# Fitting a minibinder to a DUF4304 protein

Our target is a bacterial DUF4304 domain-containing protein, possibly just one domain of it. The site takes in a patch of strands, the neighboring loops and several helices.

Here is the target: MKHEPSSDLLQFLRSKNILPNGYFSLEEPDGTYTFYSVSRSGVLYTLNLEPAALSADDVWEKLDRIQKISREVFEQAQESLWDARRLARGLPTSRELKPVAEQFYKDYTQHYAEGLWKTAARYDEETIRHILNIVCSNLQGGGKNQQAAWDRMFRDLVQAKVFRTQRDI

And here is our starting binder, 68 residues long: MSEEDKRKLAALWSELERLSEKPKESVSDEEVARLRALIEAVEKIDSEGAWSRAQNARMYIYSVDMER

Modelled complex:
């Protein structure tokens, strides 16, 4: 069964100036905070980007604990959650990869093939995808242009790795 | 992990990648439901190894919903 937020929740969020594509925090009974985004379709998402199971009864008990937050605050909390898991698994964090992504973009725009190969050789595919996500988050032109740039850079990195591997054999 | 599990996992990732390559505005509600089912299936087989790629898929679904 499709669960839709109650009209009371949507009205309350609007009264707090939390519109679709907006963000809010919820103070839990233990004093910690849970973060949510509100999609254009009215679905609430957790930091893990799963639909939240927030009932109308939960909302009524918690109205005074809801507070608008910025996109930056939500994304920083999300980054911290994912970086904690990456760190526990020995994977590079977003904080560690930000200077790597900056250098990669300089190398890419300057057509520095050895720099591209070094990046492709140093990191596994998952980390390369993460580097490209960081690079493209700063590009102008919205999702379609970002995806096209992402796809192009990924293809060029894969080719740089393949050509280097074939040459060394 | 067994060889059967490896084959199942590869097939699931292949379908998930194929659906995730569609333009976001062309993704149907049925395809979103299929993507969520695929994420659950891969995490059931390889919860520790699948986490990062599953998060990318969740981000794709989220962005589809945010753009509608």
């Amino acid at each position: 069964m499709k669960h839709e937020p109650s009209s009371d929740l949507l009205q309350f969020l609007r009264s707090k100036n939390i519109l679709p594509n907006g963000y809010f925090s919820l103070e839990e009974p233990d004093g910690t905070y849970t973060f949510y985004s509100v999609s254009r379709s009215g679905v609430l998402y957790t930091l893990n980007l799963e639909p939240a199971a927030l009932s109308a009864d939960d909302v009524w008990e918690k109205l005074d604990r809801i507070q608008k937050i910025s996109r930056e605050v939500f994304e920083q909390a999300q980054e911290s959650l994912w970086d904690a898991r990456r760190l526990a698994r020995g994977l590079p964090t977003s904080r560690e990869l930000k200077p790597v992504a900056e250098q990669f973009y300089k190398d890419y725009t300057q057509h520095y093939a050895e720099g591209l190969w070094k990046t492709a050789a140093r990191y596994d595919e998952e980390t390369i995808r993460h580097i490209l996500n960081i690079v493209c988050s700063n590009l102008q032109g919205g999702g379609k242009n970002q995806q096209a740039a992402w796809d192009r850079m990924f293809r060029d990195l894969v080719q740089a790795k393949v050509f280097r591997t074939q040459r060394d054999i | 992990m067994s060889e059967e599990d490896k084959r199942k996992l590869a097939a699931l990732w292949s379908e998930l990648e194929r659906l995730s390559e569609k333009p976001k505005e062309s993704v149907s509600d049925e395809e979103v439901a299929r993507l969520r089912a695929l994420i659950e299936a891969v995490e059931k087989i390889d919860s520790e190894g699948a986490w990062s790629r599953a998060q990318n898929a969740r981000m794709y679904i989220y962005s589809v919903d945010m753009e509608r």

Every structure and outcome here is computed, and no binding has been measured. We compare each variant with the baseline, the best design so far, and mutations are always in the binder.

## A binder loop and the start of helix 3

We begin with K24Y, at a loop lysine with no lasting hold on the target. Under K24Y, predicted binding is better. The tyrosine rests against target G143, probably because a flat ring fits well over glycine's exposed backbone. We keep it.

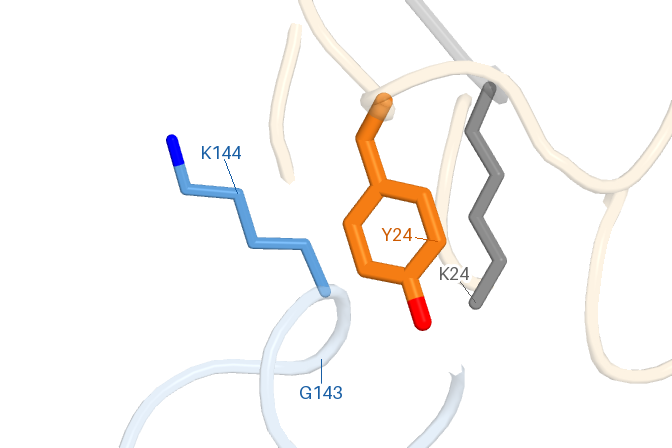
K24Y beside target G143 and K144, with the old side chain gray, the new one orange and target residues blue. The close-ups each come from a single predicted structure, whose polar contacts are dashed; some don't hold up in repeat predictions, and the text doesn't count them.

Next is E48N in helix 3, where the glutamate makes a salt bridge and a backbone hydrogen bond with target R89. If E48N is made, binding is likely to be poorer. The neutral asparagine only grazes R89, which suggests the charge pairing matters, so the glutamate stays.

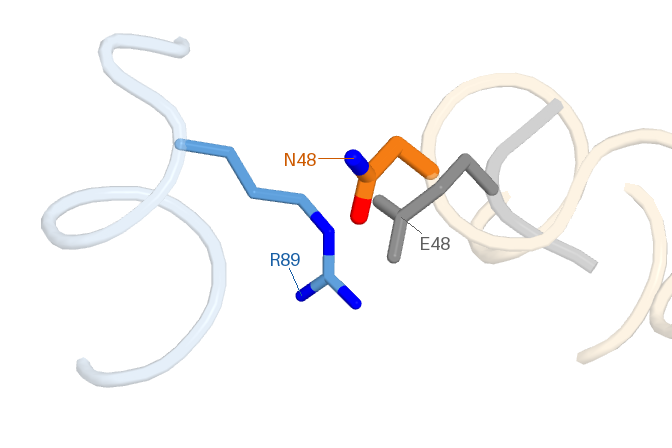
E48N beside target R89.

## Along helix 3 to the tail

M59F changes a helix 3 methionine lying against target L49. Put simply, the binder is predicted to stick much as before. Phenylalanine meets the same leucine, so either hydrophobic side chain seems to serve. We retain methionine.

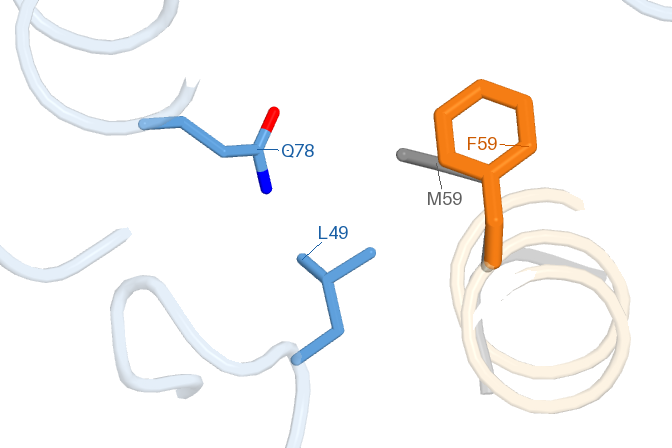
M59F with target L49 and Q78.

A turn earlier, N56Q lengthens a side chain that hydrogen-bonds to target N133. Under N56Q, modelled binding is essentially unaffected. Glutamine keeps that bond and reaches target W150, but the binder shifts and its E48 loses the backbone bond to target R89. Gains and losses may cancel, and the baseline stands.

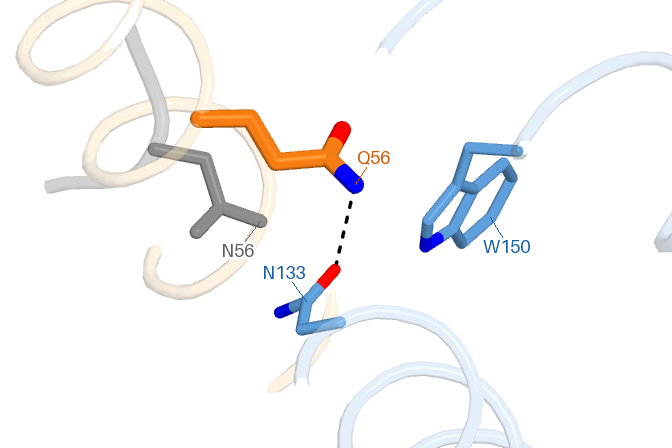
N56Q with target N133 and W150.

At the helix's end, E67D shortens a glutamate that brushes target R40. If we make it, binding is likely to be comparable. A backbone hydrogen bond to R40 appears but seems to add little, so we leave the mutation out.

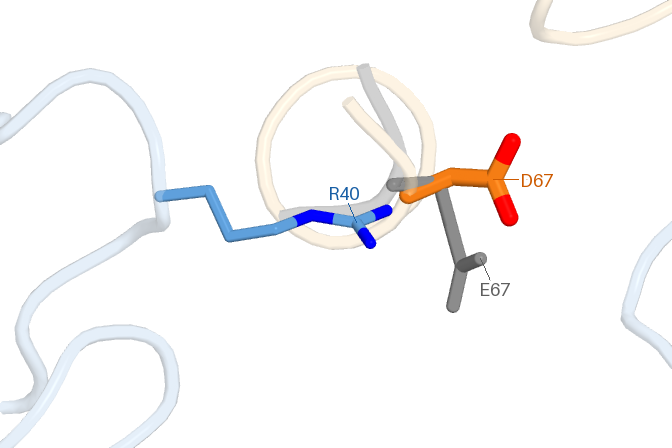
E67D beside target R40.

In the tail, R68L replaces an arginine that also skims target R40. Simply put, we expect about the same grip. Leucine makes equally faint contact, which may explain the indifference, and we don't adopt it.

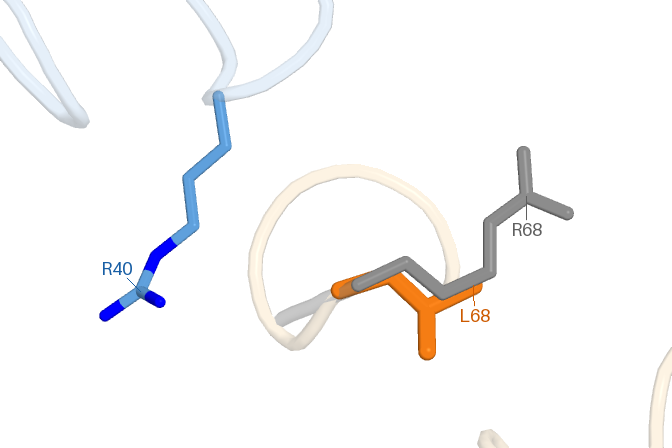
R68L beside target R40.

## Between the target's strands and helices

Now consider Y62Q+R68D. Binder Y62, in helix 3, hydrogen-bonds to target S37 and nestles against Y45 and L49, while binder R68 hardly reaches target R40. Under this pair, predicted binding is far worse, and we discard it. The binder cannot be placed reliably, leaving no new contacts to read. Losing the ring is a plausible cause, but this variant cannot separate the mutations.

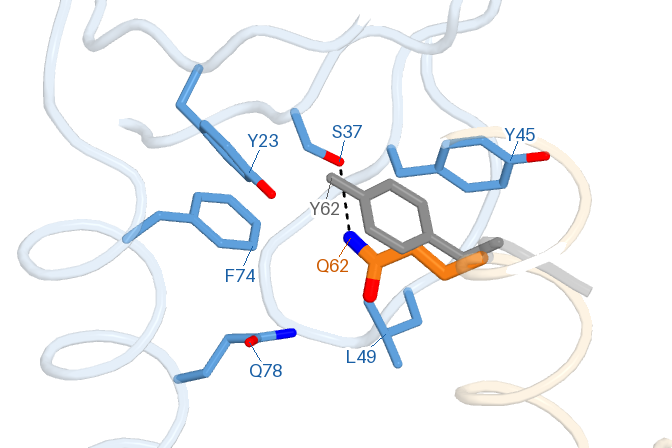
Y62Q among target residues including S37, Y45 and L49.

W51Y shrinks a helix 3 tryptophan that touches target R85, R89, L91 and E126, hydrogen-bonding to the last. If W51Y is made, binding will probably be poorer. Tyrosine bonds to target W82 and still touches R89, but the binder moves and its E48 loses both bonds to that arginine. That disturbance may be the cost, and we set W51Y aside.

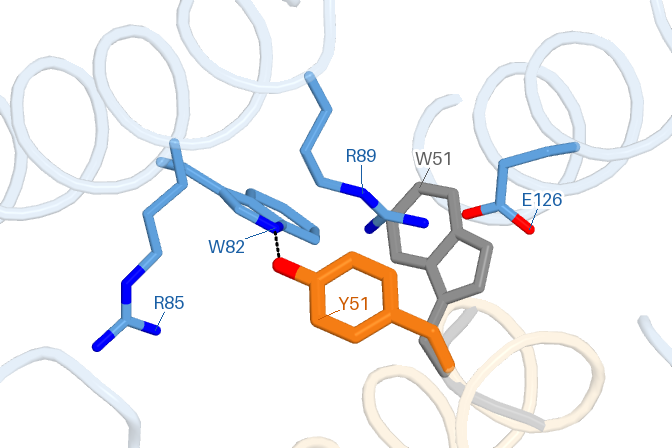
W51Y with target W82, R85, R89 and E126, the old binder overlaid on the new pose.

One turn along, Q55F replaces a glutamine that contacts target W82 and bonds to the backbone of target N48. Put simply, Q55F is predicted to make the binder stick more tightly. The ring lies against target N48, L49 and W82, probably burying more hydrophobic surface. Binder R58 also trades its salt bridge with target E50 for hydrogen bonds to N48. Q55F joins the baseline.

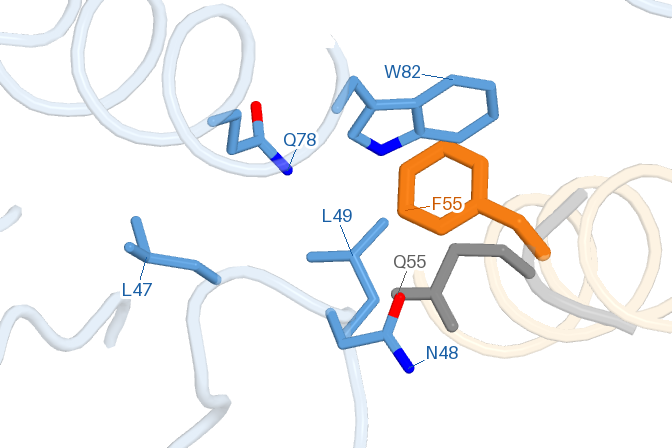
Q55F among target residues including N48, L49 and W82.

Late in helix 3, D65Q changes an aspartate that hydrogen-bonds to target S39, S41 and Y45. Under D65Q, computed binding is worse. Of those bonds, glutamine keeps only the one to Y45, and new backbone bonds nearby apparently fail to compensate. A short carboxylate seems suited to this cluster of hydroxyls, so aspartate remains.

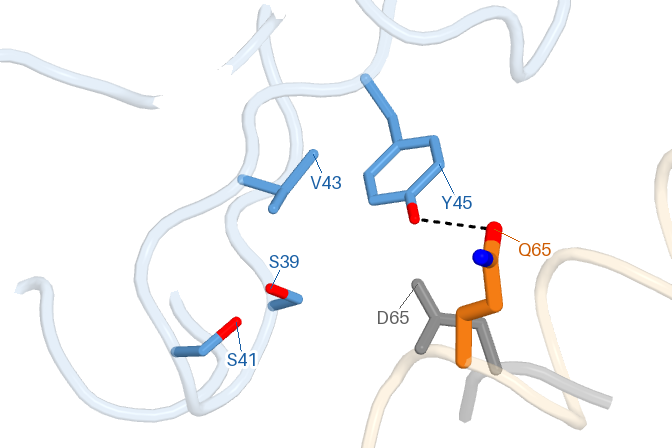
D65Q with target S39, S41, V43 and Y45.

R58H takes the mid-helix arginine that bonds to target N48 and lies along L49 and E50. If we make this change, binding is likely to be far poorer. Histidine still touches L49 and E50 but loses the bonds to N48, perhaps for lack of reach. We keep arginine.

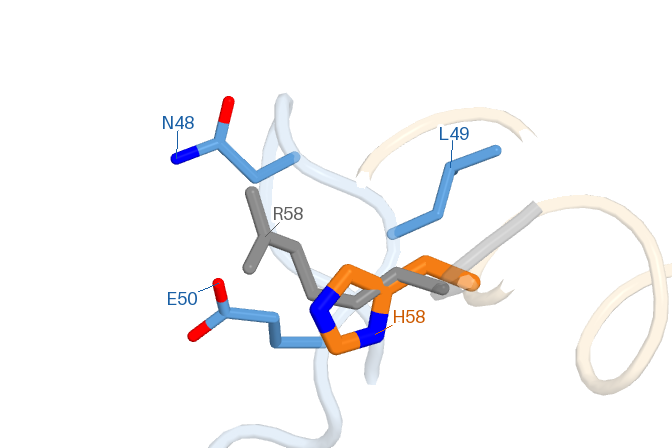
R58H with target N48, L49 and E50.

## Helix 3 across the site

In R53Q+Y62L, binder R53 starts against the similarly charged target R129, and binder Y62 against target S37, Y45 and L49. In plain terms, the predicted grip is much looser, and we drop the pair. Glutamine hydrogen-bonds to R129, but leucine loses S37, and binder R58 lets go of target N48. Both variants lacking Y62 fare badly, which points to the tyrosine, though neither isolates it.

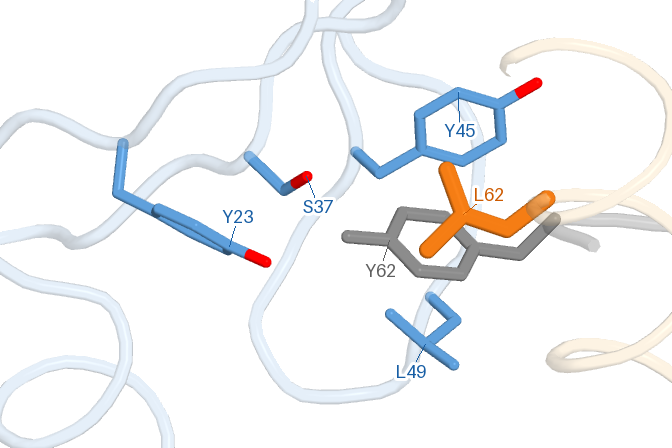
Y62L with target Y23, S37, Y45 and L49.

Then comes W51A+M66R. Binder W51 currently touches target W82, R85, R86 and R89 and bonds to E126. Binder M66 touches target N21 and S39, its backbone bonding to N21 and R40. Under these mutations, predicted binding is better, and both enter the baseline.

Alanine retains only W82, while arginine adds hydrogen bonds to target Y23, S37 and the N21 backbone. Helix 1 gains contacts too, although binder Y24 loses some. The arginine may suit the polar strands, and alanine may let the binder resettle in a way tyrosine does not, but we cannot credit either alone.

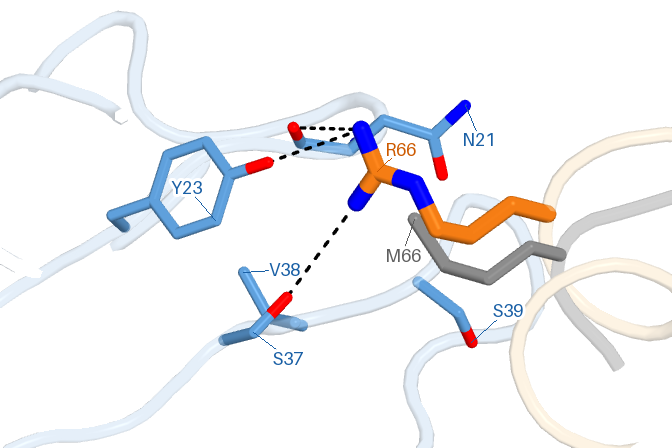
M66R with target N21, Y23, S37, V38 and S39.

R53G+D65Y changes an arginine now resting on target W150 and F154, and the aspartate bonded to target S39, S41 and Y45. If both are made, binding is likely to be far poorer, so neither stays. No dependable arrangement emerges, and contacts cannot tell us why. Glycine may loosen the helix, and tyrosine may crowd the hydroxyl cluster.

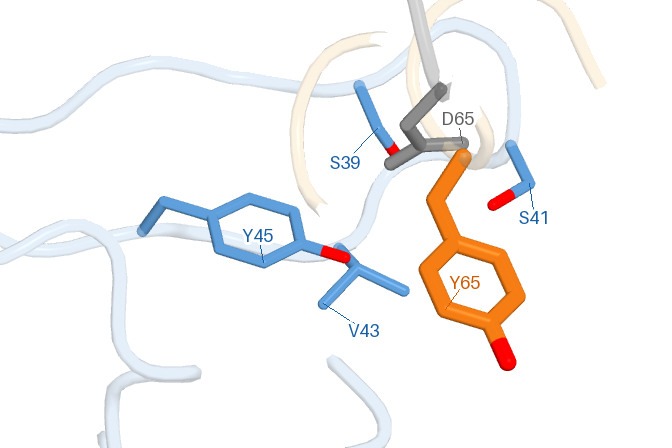
D65Y with target S39, S41, V43 and Y45.

S52I+R53Y alters that same arginine and its neighbor, a serine hydrogen-bonded to target E126, H130 and N133. Put simply, the binder is expected to stick much less tightly. Isoleucine touches target W82 and N133 without those bonds, and tyrosine keeps W150 but loses F154. Either loss could contribute, and the baseline holds.

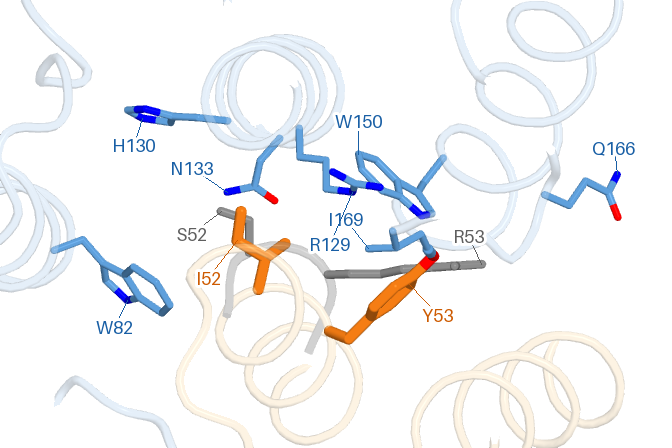
S52I+R53Y among target residues including W82, H130, N133 and W150.

F55Q restores glutamine where the ring meets target N48, L49 and W82. Under this reversal, modelled binding is worse. Glutamine keeps only W82, and binder R58 loses its bond to the target N48 backbone. This mirrors Q55F and suggests the ring also helps position R58. Phenylalanine stays.

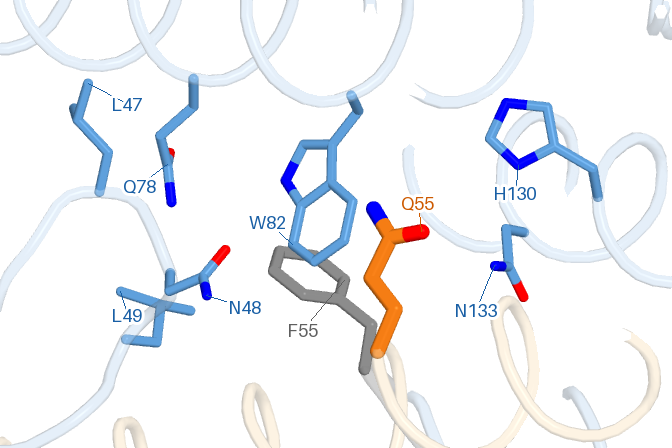
F55Q among target residues including N48, L49 and W82.

## The interface as a whole

Our best design is K24Y+W51A+Q55F+M66R, predicted to bind far better than the start, with a confidently modelled interface.

Here is its sequence: MSEEDKRKLAALWSELERLSEKPYESVSDEEVARLRALIEAVEKIDSEGAASRAFNARMYIYSVDRER

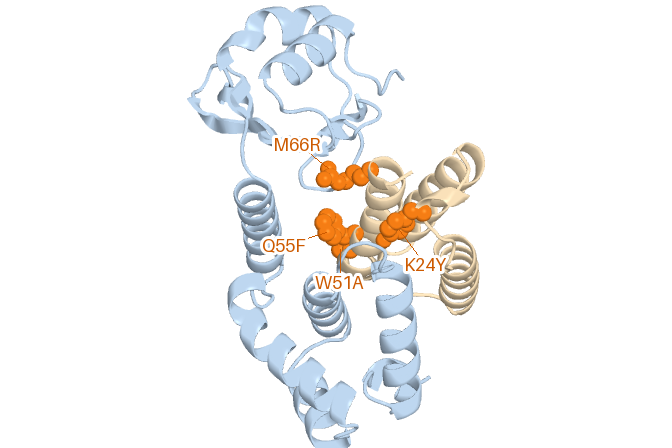
The final complex, target pale blue and binder pale orange, with side chains that differ from the start as orange spheres.

So what does this target want? The predictions favor an interface carried by binder helix 3: an aromatic ring at 55 against target L49 and W82, arginine at 58 reaching target N48, aspartate at 65 among the hydroxyls, and glutamate at 48 facing target R89. A loop tyrosine at 24 also helps.

Less certainly, because the evidence comes from paired mutations, they favor tyrosine at 62, serine at 52, arginine at 53, and alanine at 51 together with arginine at 66. The single changes tried at 56, 59, 67 and 68 make little difference. The predictions argue against tyrosine at 51, and against giving up the hydrogen bonds at 52, 58, 62 or 65, even for a side chain that still touches the target.